Editing a nanobody against a glyoxalase-related protein

The target is a glyoxalase-related protein domain-containing protein from Alphaproteobacteria.

Target sequence: MHTFMDAKLMAKLLRQALAERGIDVSHAGCLELVARQFGLANWNILSARIEANAQPDSVPRHWTRAGRSLEKYRTGVDQAQSAAWIQSQPQTNQQTTESDFCTLMQSFGAASYRGKKLRLSAELKSVDVAGGLTIWLRVDGPAGSIRFENLESFSQDGPISSNTDWVGREIVLEVPEEALSVHYGFYLKGRGKGLARAMVLEEVPSTTPLSAGKGRRLDGPTNLRFDL

Starting nanobody, numbered sequentially along the chain: QVQLQESGGGLVQAGGSLRLTCALSERDFSILVLGWFRQPPGKEREFVASLYGYSDIIHYTDSVKGRFTISRDNAENTLYLQMNSLKTEDTAVYYCAALEILSPGRSLKDYYWGQGTQVTVSS

In silico complex, binder last:
């Protein structure tokens, strides 16, 4: 189901469908065609109505919104896809920098999970994402973080960017005996729109492989003697 | 970059109270875990209290529970430590600290630190 808010996606899909039939229409041309399908004279009018009718900032019930430069971001729920979303402001003179981000997150006490493993899983979708979209999981103790994973160091199955349809992501971490709290969510870095759905945080068997066992980019030089 | 500046330390008699203040350059506490650490004479820096900017979670070390209260004022961009019923063993340099939500935080060097303020509790 497409909504009024999906007009840019409609233009991209229209362009793709036309190209498959040998018809070359620019992206801007497809935006104008979408505006006409809504009964409006041009894209400037449609885009202004999209912004005027945009859902107010809404944080999903029991979730917290946090980040850097939060005024550059909006959040909400896409009920048709059963998804939460984070979106940078689409038409602002302020540039979203790579240090800007917004997360939706939850936190809880660690007591019931000490000595166990947790898996966080979700499906993620990115639309025009420049910086990255990922899940994250953090286990904290008295002196700070004990375990943390956001997939940023992964060579495969790490953060997603650009335009990526629904893909699965997961993190598996231990909860050590000194753990006090667990924190998790998904975040969007930089410009774009990120969506998450089917989020699950669950205890898993002690034999479950940790996320650290997956392929990673190196932290620095290693095996320089070629004896490993 | 987060810059931190403590104030409010001083000399106080046992049983007394002090309120430490930490001014932060970062105006959006929602990305920070905020905390107080202390370094007693001749000892390593130790955890006192933490306050999560992105949740309602607060932690205290056992020796200060019920006596110390961590709090914040977003309008003044300030973190506080209210210290009541002070004991001579509370004598230390007190440090304000911040950790970003996306930082691993595996060691104390991952924190931003203030310069510290001396608290001396006399009998």
């Amino acid at each position: 189901m497409h909504t009024f808010m999906d007009a840019k996606l409609m233009a991209k899909l229209l362009r793709q469908a036309l190209a498959e039939r040998g018809i070359d229409v620019s992206h801007a041309g497809c935006l104008e065609l979408v505006a006409r399908q809504f009964g409006l004279a041009n894209w400037n009018i449609l885009s202004a109505r999209i912004e005027a009718n945009a859902q107010p900032d809404s944080v999903p019930r029991h979730w917290t919104r946090a980040g850097r430069s939060l005024e550059k971001y909006r959040t909400g729920v896409d009920q048709a896809q059963s998804a939460a979303w984070i979106q940078s402001q689409p038409q602002t003179n302020q540039q979203t920098t790579e240090s800007d981000f917004c997360t939706l997150m939850q936190s809880f006490g660690a007591a019931s999970y000490r000595g166990k493993k947790l898996r966080l899983s979700a499906e993620l979708k990115s639309v025009d994402v420049a910086g990255g979209l990922t899940i994250w999981l953090r286990v904290d103790g008295p002196a700070g973080s004990i375990r943390f994973e956001n997939l940023e160091s992964f060579s495969q199955d790490g953060p997603i960017s650009s335009n990526t349809d629904w893909v699965g992501r997961e993190i598996v971490l231990e909860v050590p005996e000194e753990a006090l709290s667990v924190h998790y969510g998904f975040y969007l870095k930089g410009r774009g729109k990120g969506l998450a759905r089917a989020m699950v945080l669950e205890e898993v068997p002690s034999t479950t492989p940790l996320s650290a066992g997956k392929g990673r980019r190196l932290d620095g030089p290693t095996n320089l003697r070629f004896d490993l | 970059q987060v810059q931190l500046q403590e104030s409010g330390g001083g000399l106080v008699q046992a049983g007394g109270s002090l309120r430490l203040t930490c001014a932060l350059s970062e105006r959006d506490f929602s990305i920070l875990v905020l905390g107080w650490f202390r370094q007693p004479p001749g000892k390593e820096r130790e955890f006192v209290a933490s306050l999560y900017g992105y949740s309602d979670i607060i932690h205290y070390t056992d020796s200060v529970k019920g006596r110390f209260t961590i709090s914040r004022d977003n309008a003044e961009n300030t973190l506080y430590l209210q210290m009541n019923s002070l004991k001579t063993e509370d004598t230390a340099v007190y440090y304000c600290a911040a950790l970003e939500i996306l930082s691993p935080g595996r060691s104390l060097k991952d924190y931003y630190w203030g310069q510290g303020t001396q608290v001396t509790v006399s009998s």

All structures and effects on binding here are computed predictions, plausible but not measured.

1. What is the binding verdict on L102M+G105M? In the binder's CDR3, Leu102 rests against target Phe101 and Tyr187, and Gly105 shares a backbone hydrogen bond with target Ser145. The prediction is unfavorable: weaker binding. The binder shifts, and Met102 reaches target Phe101, Thr103, Met105 and Trp136, but both Met105 and Pro104 lack the earlier bonds to Ser145, which may explain the loss. The starting design remains the parent sequence, meaning the best so far, on which each variant is built.

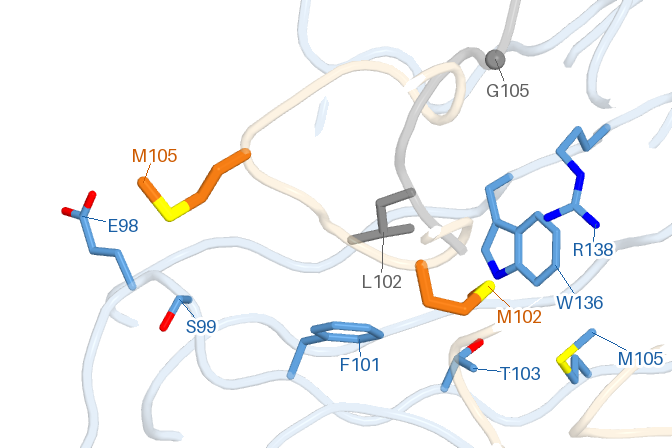
L102M+G105M, with old side chains gray, new ones orange and target residues, including Phe101, Met105 and Trp136, blue. Here and below, any dashes link polar atoms that lie close in one sampled model; only those that persist from model to model count as bonds in the text.

2. What affinity change is expected for L99I+P104S? Binder Leu99 has no steady partner, while Pro104 touches target Phe148 and bonds through its backbone to target Ser145. The model shows none to speak of, and the parent sequence stays. Ile99 grazes target Arg138, and Ser104 keeps the backbone bond but leaves Phe148, suggesting that the proline ring's contact is dispensable.

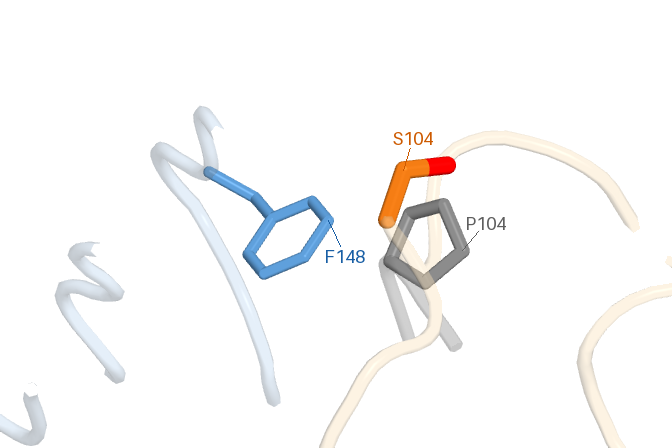
P104S beside target Phe148.

3. If the parent sequence acquires E26H+L102Y, which way does binding move? Glu26 in CDR1 forms a salt bridge with target Arg68, and binder Leu102 meets target Phe101 and Tyr187. Predicted binding moves sharply downward. The binder cannot be placed reliably, so there are no contacts to show whether the lost charge or the larger, more polar ring is responsible.

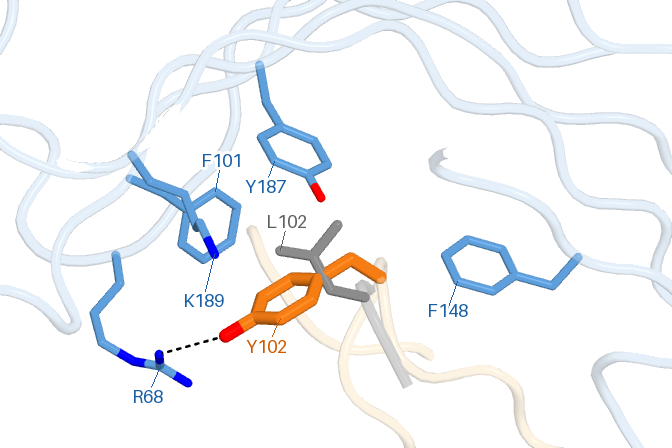
L102Y with target Arg68, Phe101, Phe148 and Tyr187.

4. Is I101W+P104T a stronger or a weaker candidate? Binder Ile101 nestles among target Phe101, Met105 and Trp136, and binder Pro104 leans on target Phe148. The variant is weaker, by prediction. Both positions keep their backbone bonds, but Trp101 trades target Phe101 for Thr103, and Thr104 leaves Phe148. Since serine seems tolerated at 104, the bulky tryptophan is the likelier cause, though it is not tested alone.

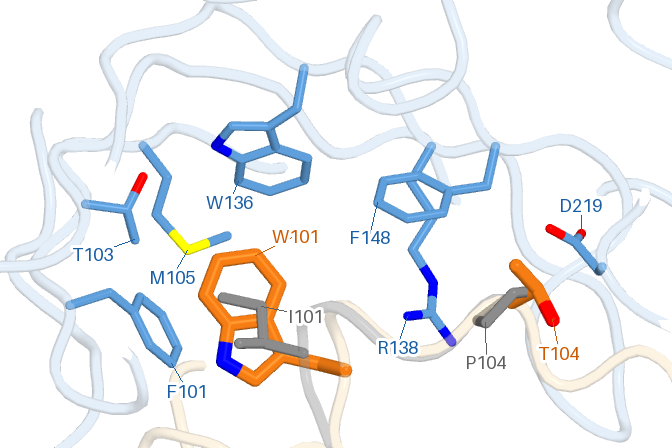
I101W+P104T among target Phe101, Met105, Trp136 and Phe148.

5. Does Y54L+L102M weaken binding? Tyr54 in CDR2 lies against target Met105, and binder Leu102 against target Phe101 and Tyr187. Yes, it is predicted to. Leu54 touches target Thr64 instead, Met102 adds target Trp136, and binder Ile101 loses target Phe101. The missing ring or the more flexible methionine could each loosen the fit.

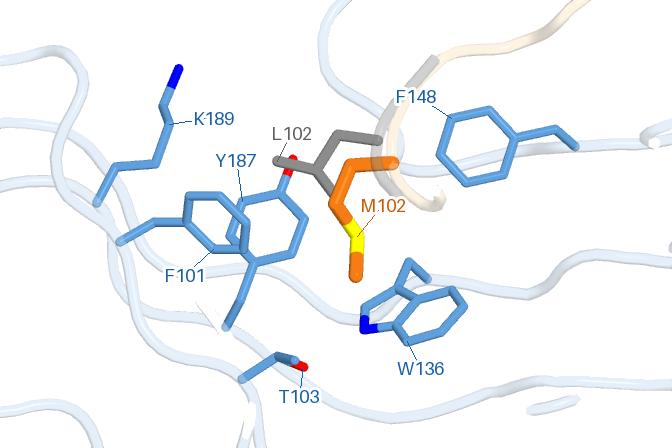
L102M near target Phe101, Trp136 and Tyr187.

6. Would Y111D help or hurt the interaction? Tyr111, late in CDR3, hydrogen-bonds to the backbone of target Ala143. The edit is expected to hurt. Asp111 finds no steady partner, and the binder shifts, gaining contacts through Ser30 and Leu102 while Pro104 leaves target Ser145 and Phe148. Aspartate is probably too short to replace the tyrosine's bond.

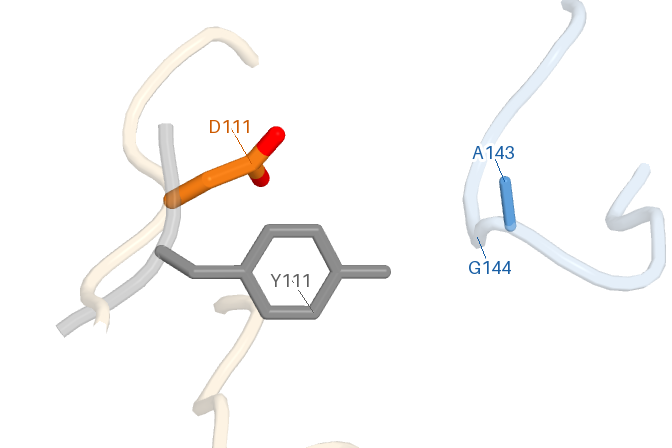
Y111D beside target Ala143 and Gly144.

7. What is the verdict on Y52N+L102F? Tyr52 in CDR2 bonds to target Asp140 and touches target His183, while binder Leu102 contacts target Phe101 and Tyr187. It is favorable: predicted binding is stronger, and both edits join the parent sequence. Asn52 keeps the Asp140 bond, and binder Tyr54 gains one too. Phe102 extends its contacts to target Thr103, Trp136 and Phe148. The ring may fill this aromatic patch better, or the smaller asparagine may make room for Tyr54; the credit cannot be divided.

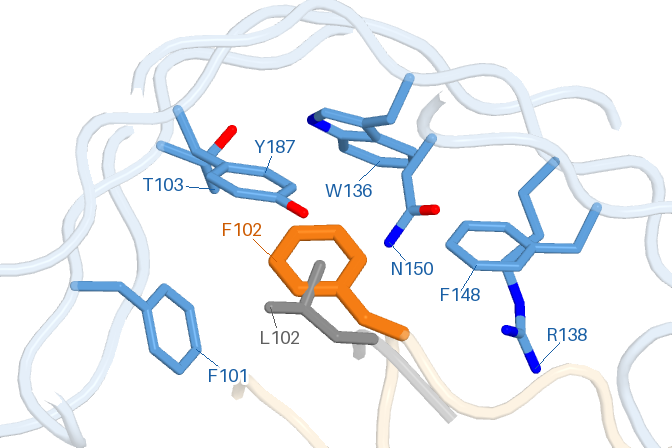
L102F among target Phe101, Trp136, Phe148 and Tyr187.

8. How is affinity expected to change with D28N+Y54L? Asp28 in CDR1 only brushes target Gly67, whereas binder Tyr54 now touches target Met105, Arg138 and His183 and hydrogen-bonds to Arg138 and Asp140. A large decrease is predicted. Asn28 gains a bond to the Gly67 backbone, but Leu54 retains only Met105 and His183. Leucine cannot supply the tyrosine's side-chain hydrogen bonds, a plausible reason for the drop.

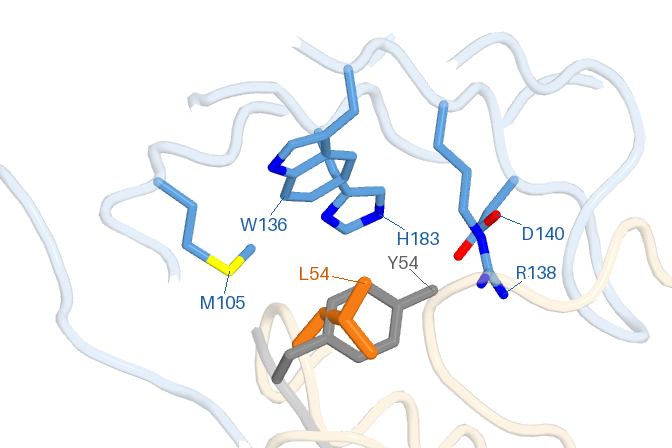
Y54L with target Met105, Arg138, Asp140 and His183.

9. Where does binding go if the parent sequence takes on I31W+F102L? Ile31 in CDR1 touches target Gly67 and Phe101, and binder Phe102 spans the aromatic patch. Probably nowhere: the prediction stays about flat, and neither edit is kept. Trp31 adds target Arg68, Leu102 reaches only target Phe101 and Tyr187, and binder Asn52 loses its bond to target Asp140. Gains around CDR1 may offset the losses.

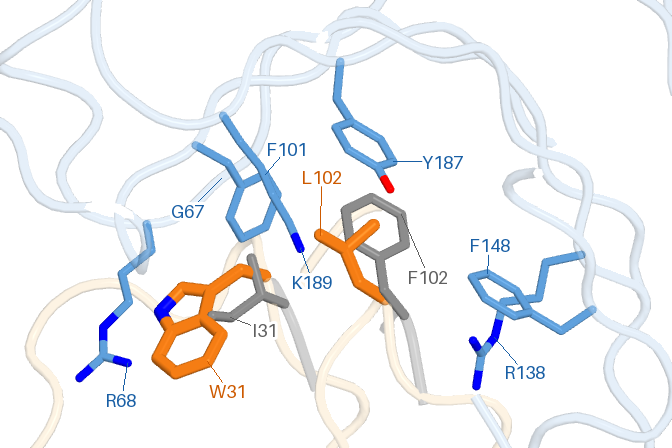
I31W+F102L with target Gly67, Arg68, Phe101 and Tyr187.

10. Does N52Y+F102A make a stronger or a weaker candidate? Binder Asn52 bonds to target Asp140, and binder Phe102 covers the aromatic patch. Far weaker, the prediction suggests, with no dependable pose to inspect. Tyr52 is compatible with the starting interface, so suspicion falls on alanine, which is probably too small for the patch.

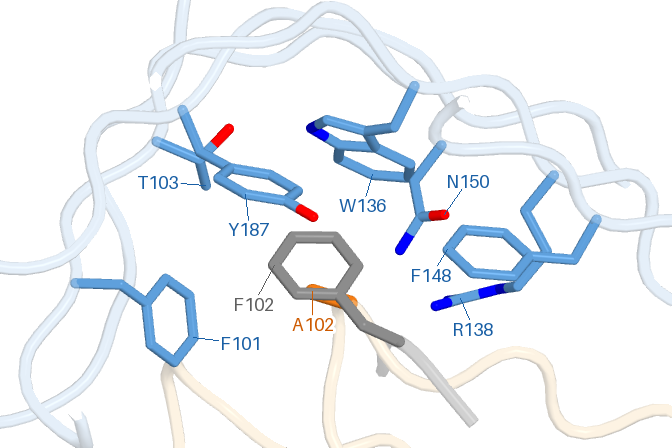
F102A among target Phe101, Trp136, Phe148 and Tyr187.

11. Does N52Q+S103M weaken binding? Binder Asn52 bonds to target Asp140, and the backbone of Ser103 in CDR3 to target Arg138. Yes, modelled binding falls. Both bonds survive, and Gln52 adds others to target Ser181 and His183, while binder Phe102 loses target Thr103. These contacts do not readily explain the result.

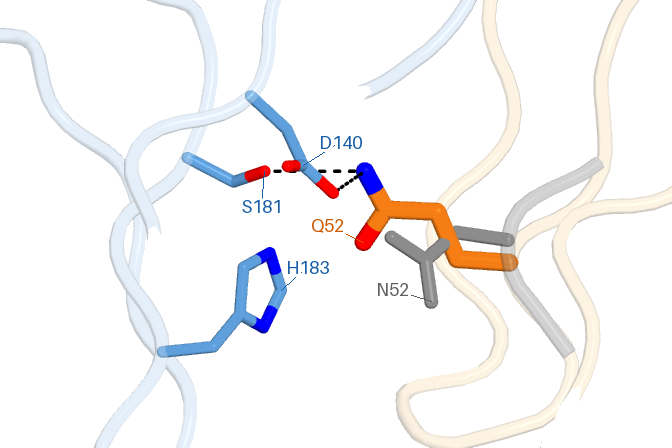
N52Q beside target Asp140, Ser181 and His183.

12. Would S50R help or hurt? Ser50 in CDR2 hydrogen-bonds to the backbone of target Pro142. The edit is predicted to hurt, even though Arg50 forms a salt bridge with target Asp140 and bonds to the backbones of target Gly141 and Pro142. The contacts offer no explanation; perhaps burying a long, charged side chain costs more than they return.

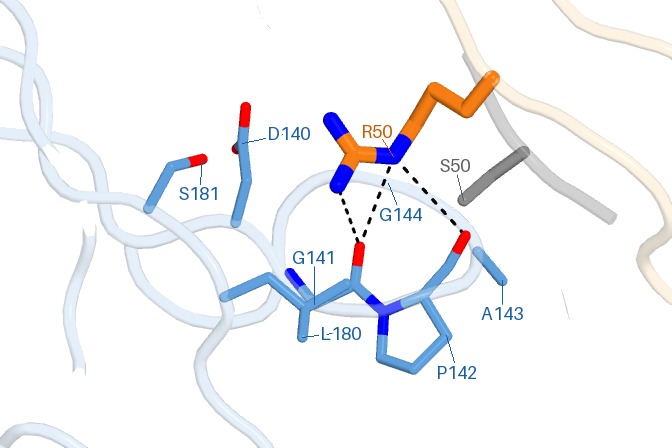
S50R beside target Asp140, Gly141 and Pro142.

13. What is the binding verdict on Y111I? Binder Tyr111 still bonds to the backbone of target Ala143. It is unfavorable, with weaker binding predicted. Ile111 makes no lasting contact, although binder Phe37 now meets Ala143 and binder Leu99 meets target Ser145. With both a charged and a hydrophobic replacement faring worse, the tyrosine's reach and hydroxyl appear to matter.

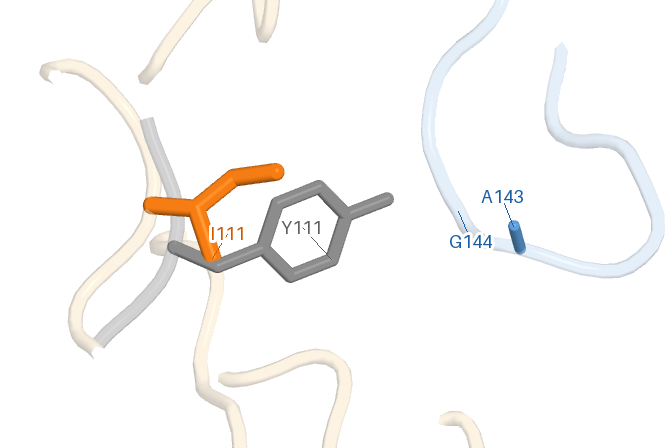
Y111I beside target Ala143 and Gly144.

14. What affinity change is expected for L99E+F102L? Leu99 in CDR3 only skims target Arg138, Gly144 and Ser145, while binder Phe102 occupies the aromatic patch. An increase is predicted, and both edits enter the parent sequence. Glu99 forms a salt bridge with Arg138 and bonds to the Ser145 backbone, and the backbone of binder Glu100 also engages Arg138. Leu102 retains target Phe101, Phe148 and Tyr187. Pairing an acid with the arginine is a plausible source of the gain, though L99E is not tested alone.

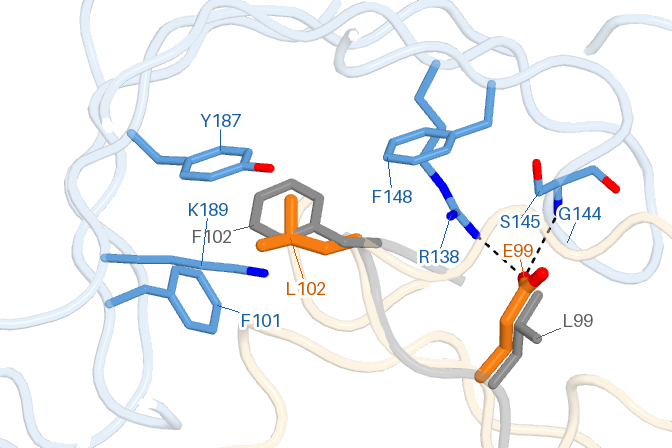
L99E+F102L with target Phe101, Arg138, Ser145 and Tyr187.

15. If the parent sequence acquires Y54T+R106M, which way does binding move? Binder Tyr54 bonds to target Arg138 and Asp140 and touches target Met105 and His183, while Arg106 in CDR3 sits near the like charge of target Arg216. Steeply downward, by prediction. The binder shifts, Thr54 meets target Thr64, Ala66 and Met105, Met106 has no steady partner, and binder Ser103 and Pro104 lose their backbone bonds. Losing the tyrosine probably outweighs any relief from charge repulsion.

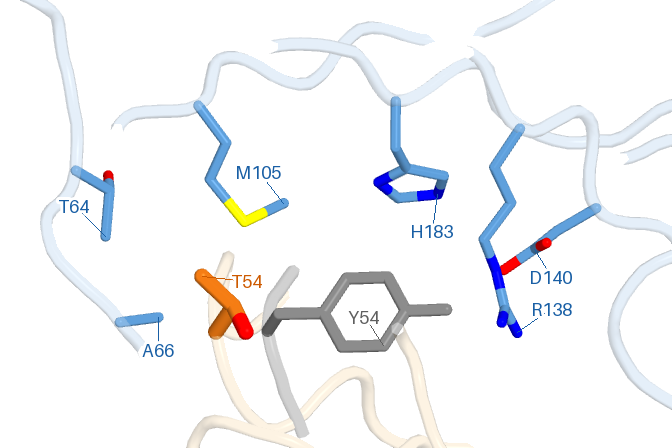
Y54T with target Thr64, Met105, Arg138 and Asp140.

16. Is S50P+L102I a stronger or a weaker candidate? Binder Ser50 bonds to the backbone of target Pro142, and binder Leu102 contacts target Phe101, Phe148 and Tyr187. It seems weaker in the model. In a shifted pose, Pro50 merely grazes target Leu180, Ile102 swaps Phe148 for target Trp136, and binder Asn52 and Tyr54 lose bonds to target Asp140 and Arg138, respectively. Proline lacks the hydroxyl and may distort CDR2, though isoleucine's shape could also contribute.

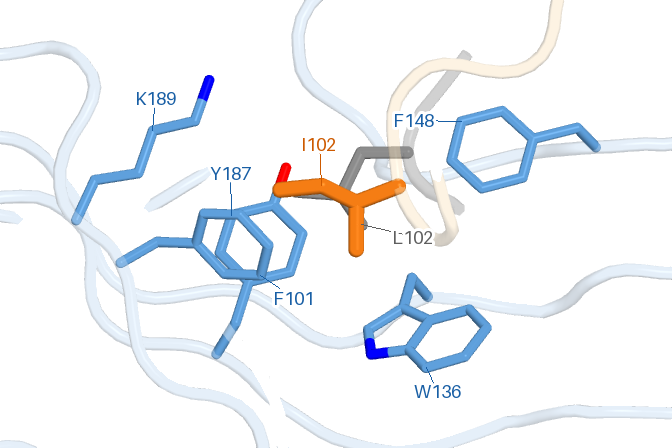
L102I among target Phe101, Trp136, Phe148 and Tyr187.

17. Does F29D weaken binding? Phe29 in CDR1 has no steady contact with the target. No, it strengthens predicted binding, and the edit is kept. Asp29 touches target Leu70, and both it and binder Ser30 pair backbone to backbone with target Gly67. Meanwhile binder Ile31 leaves Gly67, and Tyr54 lets go of target Arg138. Because the new bonds use the main chain, the benefit probably comes from CDR1 settling differently.

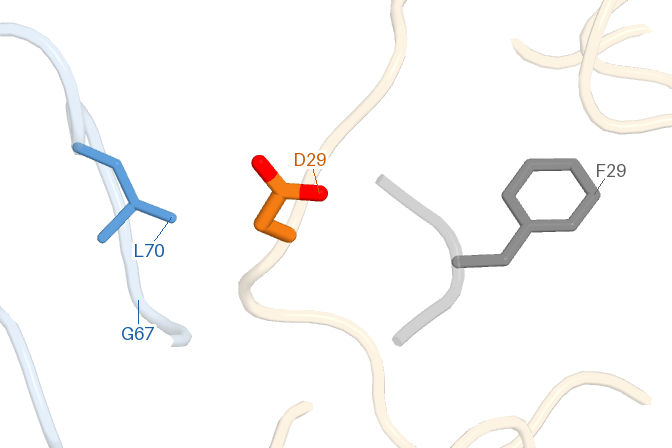
F29D near target Gly67 and Leu70, with the old binder laid onto the new pose.

The best design overall carries F29D+Y52N+L99E, with position 102 back at leucine. It is predicted to bind far better than the start, and its interface is modelled with confidence.

Final sequence: QVQLQESGGGLVQAGGSLRLTCALSERDDSILVLGWFRQPPGKEREFVASLNGYSDIIHYTDSVKGRFTISRDNAENTLYLQMNSLKTEDTAVYYCAAEEILSPGRSLKDYYWGQGTQVTVSS

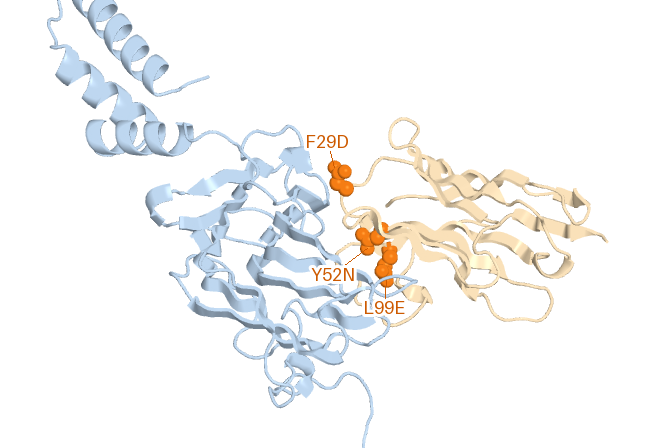
The final complex, with the target pale blue, the binder pale orange and side chains that differ from the start as orange spheres.

What does this target want from a binder? The predictions favor a CDR3 that combines acids with hydrophobic side chains. Glu99 and Glu100 pair with target Arg138 and Arg68, respectively, Ile101 lies against target Trp136, and leucine or phenylalanine at 102 covers the patch around target Phe101, Phe148 and Tyr187. Backbone bonds to target Arg138 and Ser145 hold the loop, and Tyr111 reaches the backbone of target Ala143.

In CDR2, they favor small polar residues, Ser50 and Asn52, beside a tyrosine at 54. That tyrosine ends up against target Thr64, Ala66 and Met105, so its ring may matter as much as its hydrogen bonds. In CDR1, they favor aspartate over phenylalanine at 29, with the backbone lying along target Gly67.

The clearest things to avoid are arginine at binder position 50 and the loss of Tyr111. Paired edits also caution against replacing Tyr54 or Gly105, and against proline at 50, tryptophan at 101, or alanine, tyrosine, methionine or isoleucine at 102. Extra contacts alone do not ensure stronger predicted binding.